Scientist: How does a small protein grip a β-strand edge where backbone groups need hydrogen bonds and greasy side chains sit beside charged ones? That is the problem at this site on holo-[acyl-carrier-protein] synthase from Mycoplasmatota.

The target sequence is: MSKHIGIDIVEFEEIKERLTDRFVDRILSEQELNKYHQIKNTGRKISYLAGRFAAKEAYTKVYKKFDEPLNFKDVIILNDEFGAPYIVSKYRPEDHVSVSISHSRNYAVAICIKE

The starting minibinder, 94 residues long, is: GELRVSFSLRFGGLKIDMLMEISTKNDDFEEIEKKIEAAIEEFFEKLRSKFSPSDFSEENAEIFEEPLLEFVRSLESLGFKIYRISERISEDEQ

Predicted starting complex, target first:
């Protein structure tokens, strides 16, 4: 039995180039938008958005093939008490999909694993 | 065990989608995740260091052949067997 792994890399510069209220609203759920608006530093806003975008893209790749869409608002990335990210999904609420998000100087990497 | 790994890289207005069917004798999932992530990050960084965005087009996909071979060799050196790689290069629409 194989595990399905989705991975996405998002450059901060590409987020900056696409950055509009409409883009942010399309990616982030209400809970994530509240957190995003509390961040004061612009660089940290970009990093947060890049990580969430990468995570939602990685999540999509667990289920979808190349061109198949998923509504990003149906996938919510939250942090537990230790700061580790986890997924709450309206798309597949019963599935357990783990997520990790890492940031380098110029990009975020997200990995989703469905067991 | 067997793994199906899907990832995308965005570079210069292009999107490179990858789907891999691979296996490993390693059963430490944290180690497996770190190795795959590192290999993919290295692949991405090599593309960025070797090429500018203007070097790429859908019709000029052959320039990915050597970087892709290096990526495959990196996975093999980390203990993975690769059974299938499928790639698609397209314009990044969002």
């Amino acid at each position: 039995m194989s595990k399905h792994i989705g991975i996405d890399i998002v450059e901060f510069e590409e987020i900056k180039e696409r950055l509009t209220d409409r883009f942010v609203d399309r990616i982030l759920s209400e809970q994530e938008l509240n957190k995003y608006h509390q961040i004061k530093n612009t660089g940290r806003k970009i990093s947060y958005l890049a990580g969430r975008f990468a995570a939602k893209e990685a999540y999509t790749k667990v289920y979808k093939k190349f061109d198949e869409p998923l509504n990003f608002k149906d996938v919510i990335i939250l942090n537990d008490e230790f700061g580790a990210p986890y997924i709450v999904s309206k798309y597949r609420p019963e599935d357990h999909v783990s997520v990790s998000i890492s940031h380098s100087r110029n990009y975020a990497v997200a990995i989703c694993i469905k067991e | 065990g067997e793994l199906r790994v899907s990832f995308s890289l965005r570079f210069g207005g292009l999107k490179i989608d990858m789907l891999m069917e691979i296996s490993t004798k390693n059963d430490d999932f944290e180690e497996i995740e770190k190795k795959i992530e590192a290999a993919i990050e290295e692949f991405f960084e090599k593309l960025r260091s070797k090429f500018s965005p203007s070097d790429f087009s859908e019709e000029n996909a052959e320039i990915f052949e050597e970087p892709l071979l290096e990526f495959v060799r990196s996975l093999e050196s980390l203990g993975f067997k690769i059974y299938r790689i499928s790639e698609r290069i397209s314009e990044d629409e969002q």

Colleague: Every structure and binding outcome here is computed, not measured. The binder's first strand pairs with the target's strand from Lys3 to Ile7, while its first helix lies across the neighbouring sheet. Each trial modifies the current lead, the best design so far.

Scientist: What is the predicted impact of Arg10→Tyr with Leu19→Trp in the binder?

Colleague: Predicted binding strength falls sharply. Binder Arg10 forms salt bridges with target Asp8 and Glu57, and binder Leu19 rests against target Phe66. The variant cannot be placed reliably, so its contacts are unknown, and neither substitution can be singled out.

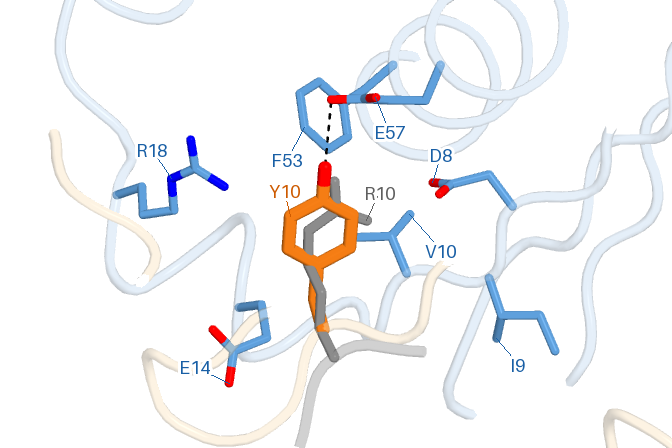
Arg10→Tyr near target Asp8, Glu14 and Glu57, with the old side chain gray, the new one orange and target residues blue. In every panel, a dashed line is a polar contact in that particular model; the discussion ignores those that don't recur across predictions.

Scientist: If we introduce Phe11→His and Glu37→Arg, should we expect improvement?

Colleague: Yes, improvement is expected. Binder Phe11 only grazes target Glu14, whereas histidine, a polar ring, hydrogen-bonds to target Glu11. In the helix, Glu37 bonds to target Ser102; the longer arginine also reaches Ser100 and the Val109 backbone. Either could supply the gain, and both enter the current lead.

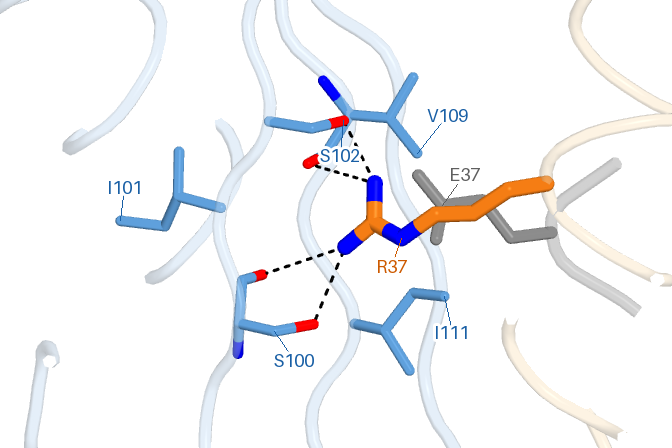
Glu37→Arg beside target Ser100, Ser102, Val109 and Ile111.

Scientist: Does Arg10→Tyr alone leave predicted binding better or worse?

Colleague: Worse. In the current lead, Arg10 forms salt bridges with target Asp8 and Glu14, while tyrosine only brushes Glu11 and Glu14. This acidic patch probably favors a flexible positive side chain over a neutral ring.

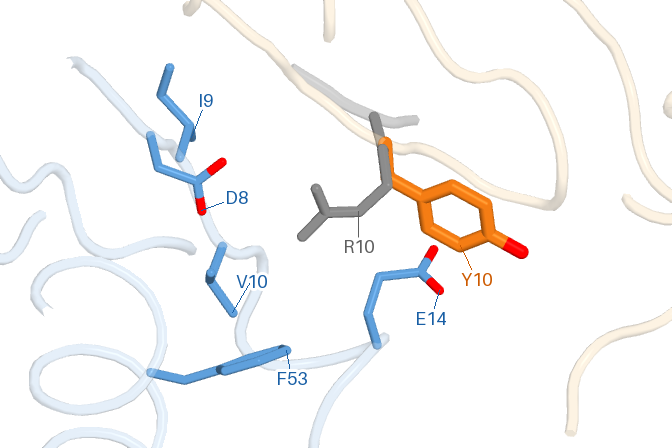
Arg10→Tyr beside target Asp8, Ile9 and Glu14.

Scientist: Is the version with Val5→Ile and Phe7→Arg predicted to be a better binder?

Colleague: No, a much poorer one, with no dependable pose. Binder Val5 lies against target Ile5 and Ile7, and binder Phe7 against target Ile7 and Ile9. Burying a charge among isoleucines is the likelier cost, though the substitutions are not separated.

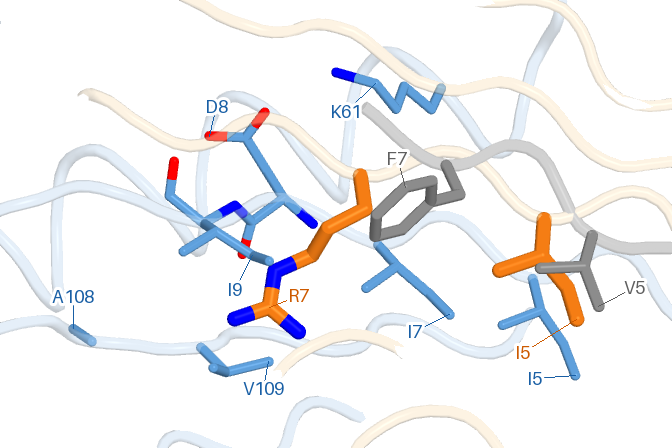
Val5→Ile and Phe7→Arg, laid onto the earlier pose, near target Ile5, Ile7 and Ile9.

Scientist: Assume Glu33→Met. Is binding predicted to drop?

Colleague: No, it is predicted to rise. This helix glutamate hydrogen-bonds to target Ser100 and touches Ile111. Methionine gives up that bond but spreads across Ser100, Ile101, Ser102, Val109 and Ile111. A flexible, uncharged chain plausibly suits this partly greasy surface better, and Met33 is carried forward.

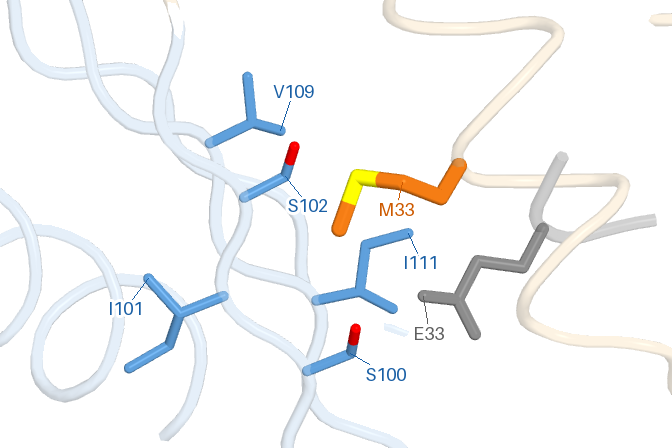
Glu33→Met against target Ser100, Ser102, Val109 and Ile111.

Scientist: How does Phe44→Trp change binding?

Colleague: It severely erodes predicted binding. Both rings meet target Ile9, Glu11 and Tyr107, so the partners alone do not explain it. The larger indole may fit this space poorly.

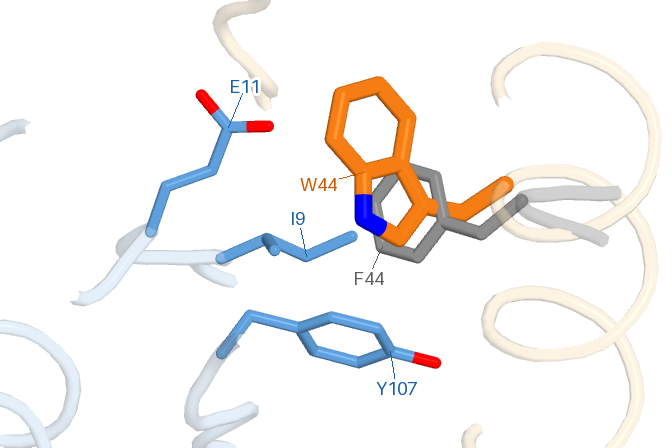
Phe44→Trp beside target Ile9, Glu11 and Tyr107, with the old binder laid onto the new pose.

Scientist: What effect do Glu41→Met and Gln94→Arg have?

Colleague: Predicted binding strength increases. Binder Glu41 touches and hydrogen-bonds to target Tyr107; methionine keeps only the nonpolar contact, which may suit an aromatic ring. Binder position 94 hardly reaches target Glu17 either way. Binder Glu2 also gains backbone pairing with target Lys3. The credit cannot be divided, and both substitutions join the current lead.

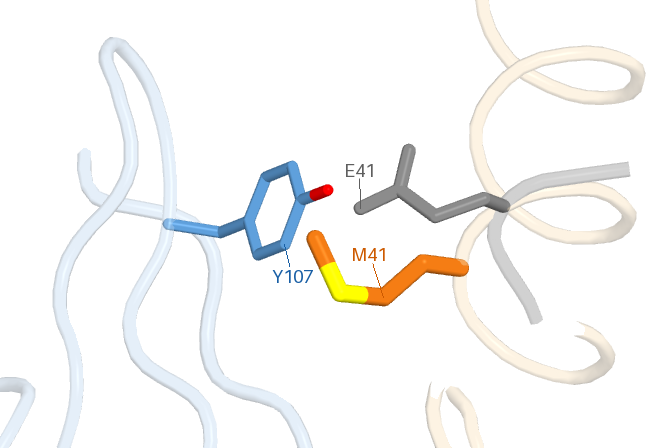
Glu41→Met beside target Tyr107, with the old binder laid onto the new pose.

Scientist: Should we expect improvement from Phe29→Ile with Phe44→Gln?

Colleague: No, expect a steep decline. Binder Phe29 contacts target Lys3 and Ile113, but isoleucine keeps only Lys3. Glutamine at 44 retains target Tyr107 and loses Ile9 and Glu11. Removing both rings probably leaves the target's sheet poorly covered.

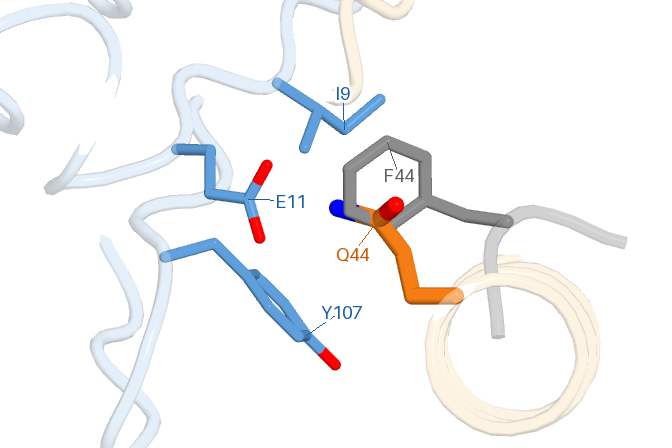
Phe44→Gln near target Ile9, Glu11 and Tyr107.

Scientist: How does a binder with Glu2→Leu and Ser6→Val compare with the current lead?

Colleague: Predicted binding looks about equal, so the current lead stays. Binder Leu2 keeps the backbone bond to target Lys3 but loses that to Met1. Val6 preserves pairing with target Ile5 and Ile7, adding Phe66 to the existing Lys61 contact. Backbone bonds need no particular side chain, which may explain the tolerance.

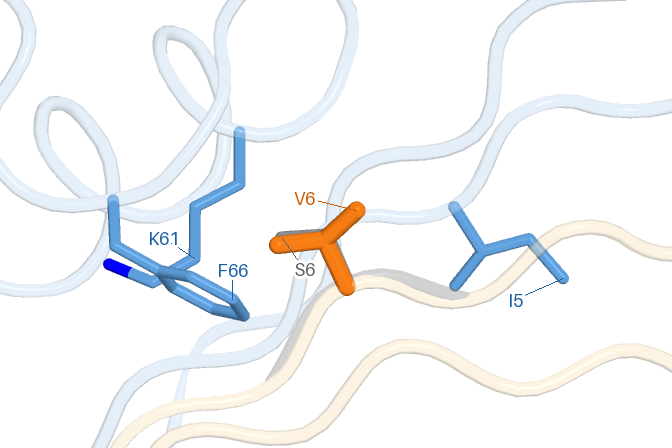
Ser6→Val near target Ile5, Lys61 and Phe66.

Scientist: Is a binder carrying His11→Glu and Phe44→Val better than the current lead?

Colleague: No, it is predicted to be far poorer, and its position on the target is uncertain. Replacing binder His11 would put an acid beside its former partner, target Glu11. Valine is probably too short to span target Ile9, Glu11 and Tyr107 as Phe44 does. Either could be responsible.

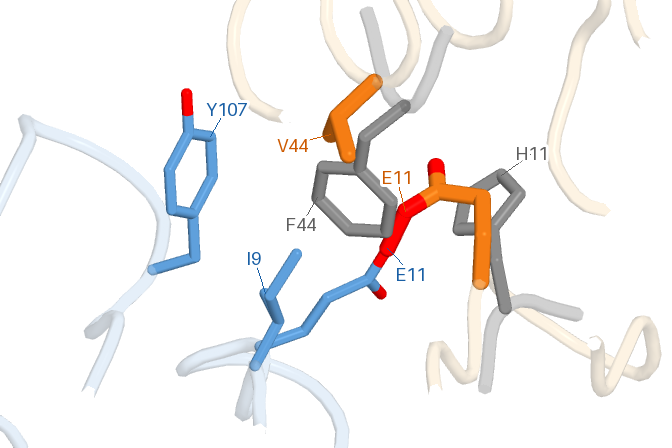
His11→Glu and Phe44→Val near target Ile9, Glu11 and Tyr107.

Scientist: Suppose we make Glu2→Leu alone. Is binding predicted to drop?

Colleague: No, it is predicted to stay level. Both residues touch target Ser2 and pair through their backbones with Met1 and Lys3. The acid appears dispensable, but leucine offers no advantage and is not kept.

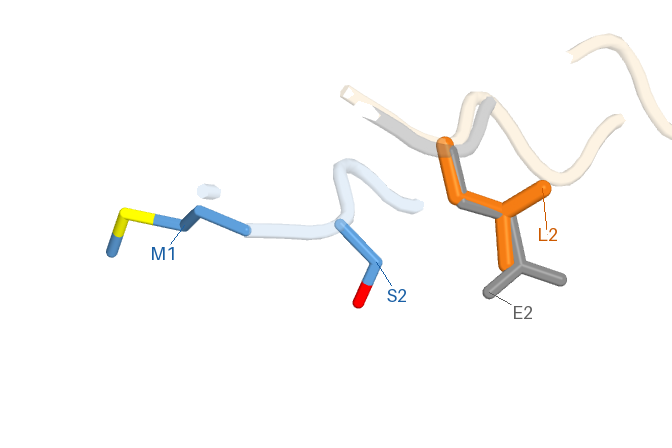
Glu2→Leu beside target Met1 and Ser2.

Scientist: What do Ser8→Phe and Glu45→Val do to binding?

Colleague: They greatly weaken it in the prediction. Binder Ser8 hydrogen-bonds to target Asp8 and Lys61; phenylalanine sits against those residues and Glu57 without a hydroxyl to offer. Binder Glu45 bonds to target Tyr107, while valine makes no lasting contact. Both remove polar links, so both may contribute.

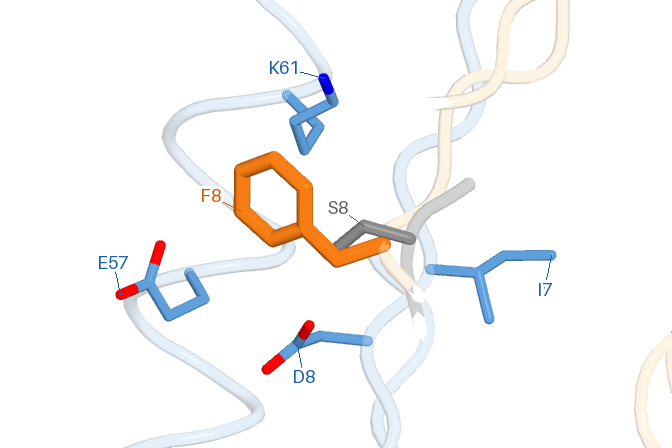
Ser8→Phe among target Asp8, Glu57 and Lys61.

Scientist: What is the impact of Glu2→Leu together with Met33→Phe?

Colleague: Predicted binding strength decreases. Leu2 still touches target Ser2 and is neutral alone, which points to position 33. Met33 now lies against target Ile5 and Ile111; phenylalanine trades Ile111 for Ile113. A rigid ring may follow this surface less well than methionine.

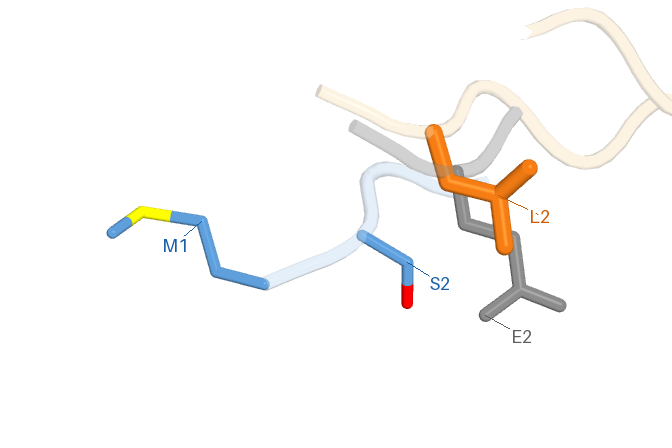
Glu2→Leu next to target Met1 and Ser2.

Scientist: Would Phe29→Asp be expected to improve the binder?

Colleague: No, expect a decline. Aspartate still touches target Ile113 and turns the Lys3 contact into a salt bridge, but it also approaches the like-charged Glu115. Repulsion and the loss of a broad nonpolar ring probably outweigh the new bridge.

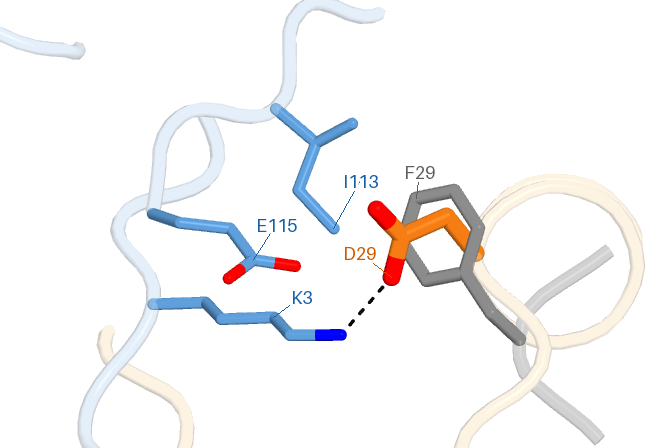
Phe29→Asp near target Lys3, Ile113 and Glu115, with the old binder laid onto the new pose.

Scientist: Where do Arg10→Ala and Glu45→Tyr leave the binder, relative to the current lead?

Colleague: Far worse off, by prediction. Alanine loses Arg10's salt bridges to target Asp8 and Glu14 and its bond to the Ile9 backbone, only skimming Glu11. Tyrosine at 45 fails to keep Glu45's hold on target Tyr107. Their shares of the loss are unknown.

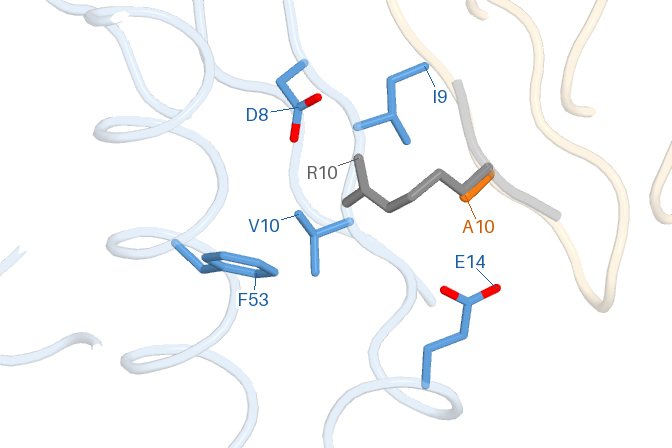
Arg10→Ala near target Asp8, Ile9 and Glu14.

Scientist: Is the variant with Met41→Glu and Arg48→Tyr the better binder?

Colleague: No, it is modelled as a much poorer one. The restored glutamate has little of Met41's contact with target Tyr107. Tyrosine at 48 still lies against target Asn106 and Tyr107, but replaces arginine's salt bridge to Glu11 with a hydrogen bond. Lost packing and lost charge pairing could both matter.

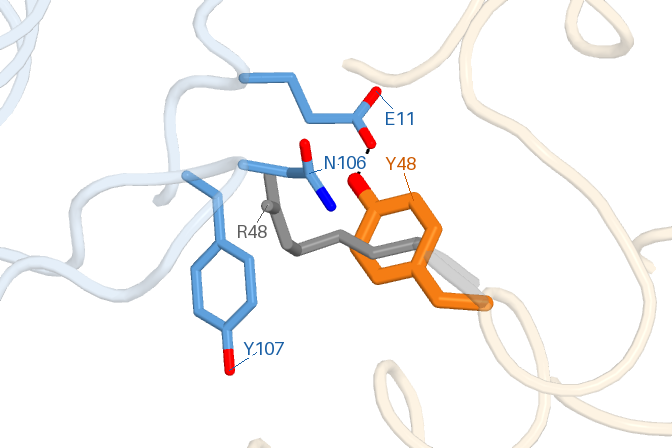
Arg48→Tyr near target Glu11, Asn106 and Tyr107, with the old binder laid onto the new pose.

Scientist: With Ser6→Phe, is binding predicted to drop?

Colleague: Yes, it is predicted to drop. Pairing with target Ile5 and Ile7 survives, and the ring reaches Lys64 and Phe66 as well as Lys61, so its contacts give no clear reason. Since valine is tolerated here, bulk is a plausible cause.

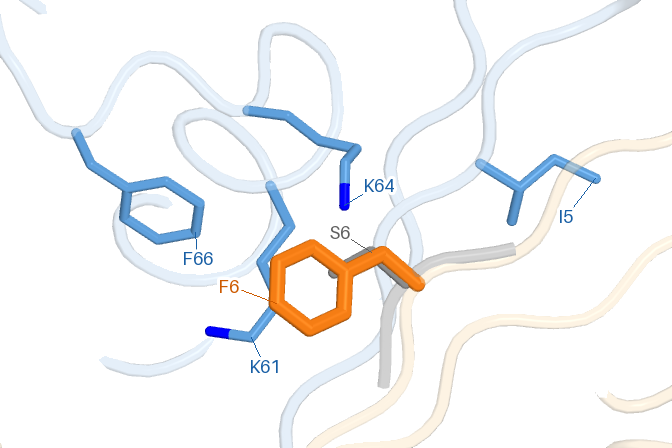
Ser6→Phe near target Lys61, Lys64 and Phe66.

Scientist: How does Phe44→Met alter binding?

Colleague: It erodes predicted binding heavily. Methionine meets the same target Ile9, Glu11 and Tyr107, although binder Arg10 loses its links to target Asp8 and Ile9. With tryptophan also faring badly, I infer that phenylalanine's particular size and shape matter beyond its greasiness.

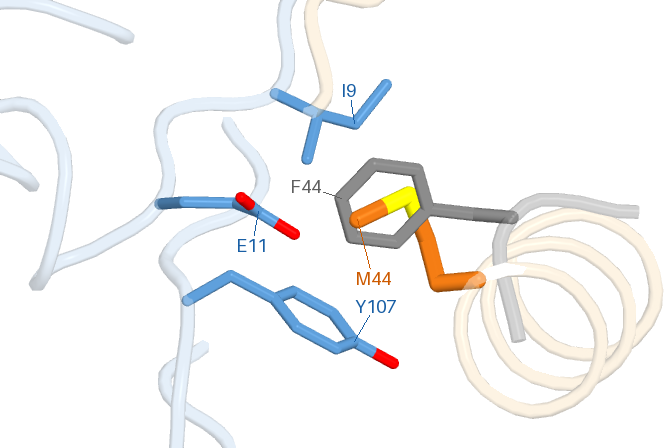
Phe44→Met against target Ile9, Glu11 and Tyr107.

Scientist: What do Phe7→Leu and Ile40→Val do to binding strength?

Colleague: It is predicted to decrease. Binder Phe7 and Ile40 both contact target Ile7 and Ile9. Leucine keeps both partners, while valine keeps only Ile9. Shrinking the two side chains probably loosens the hydrophobic packing, though neither is tested alone.

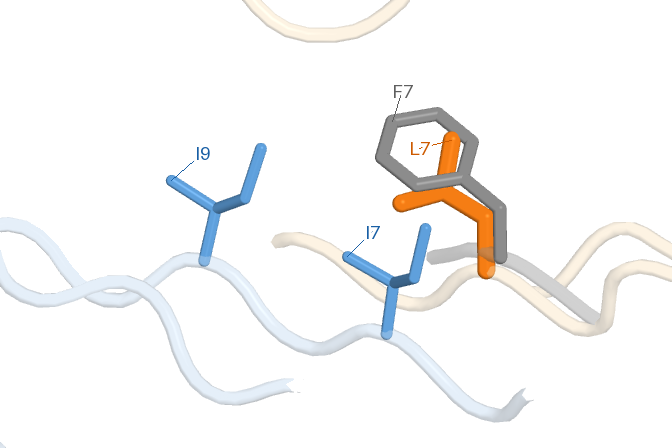
Phe7→Leu beside target Ile7 and Ile9.

Scientist: Which design comes out best overall?

Colleague: The one carrying Phe11→His, Glu33→Met, Glu37→Arg, Glu41→Met and Gln94→Arg. It is predicted to bind far better than the start, with a confidently modelled interface.

Its sequence is: GELRVSFSLRHGGLKIDMLMEISTKNDDFEEIMKKIRAAIMEFFEKLRSKFSPSDFSEENAEIFEEPLLEFVRSLESLGFKIYRISERISEDER

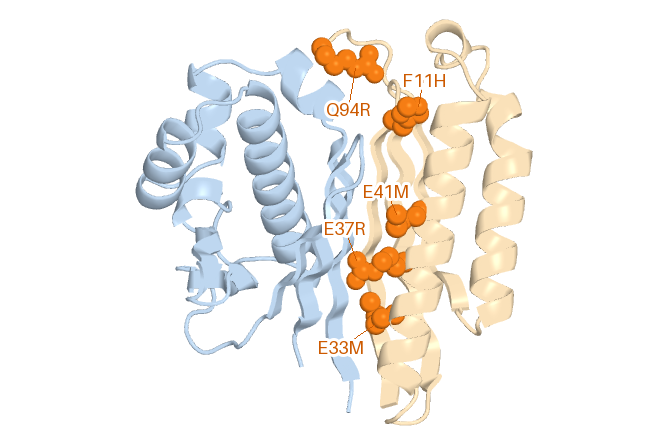
The final complex, with the target pale blue, the binder pale orange and side chains that differ from the start as orange spheres.

Scientist: So what does this target want from a binder?

Colleague: The predictions favor a strand that pairs with the target's backbone from Met1 to Ile7, with binder Val5, Phe7 and Ile40 covering the target's isoleucines. Along the helix they favor Phe29, flexible Met33 and especially Phe44, with Met41 and Glu45 against target Tyr107.

The target's acids appear to want positive or hydrogen-bonding partners: binder Arg10 for Asp8 and Glu14, Ser8 for Asp8, and His11 and Arg48 for Glu11. Several of these preferences rest on paired substitutions, and binder Arg37 and Arg94 make no steady contacts in the final model.

Binder position 2 tolerates leucine. The predictions disfavor replacing Phe44 or Arg10, large rings at binder positions 6 and 33, an acid at 29 and, less certainly, a charge at 7 or a ring at 8.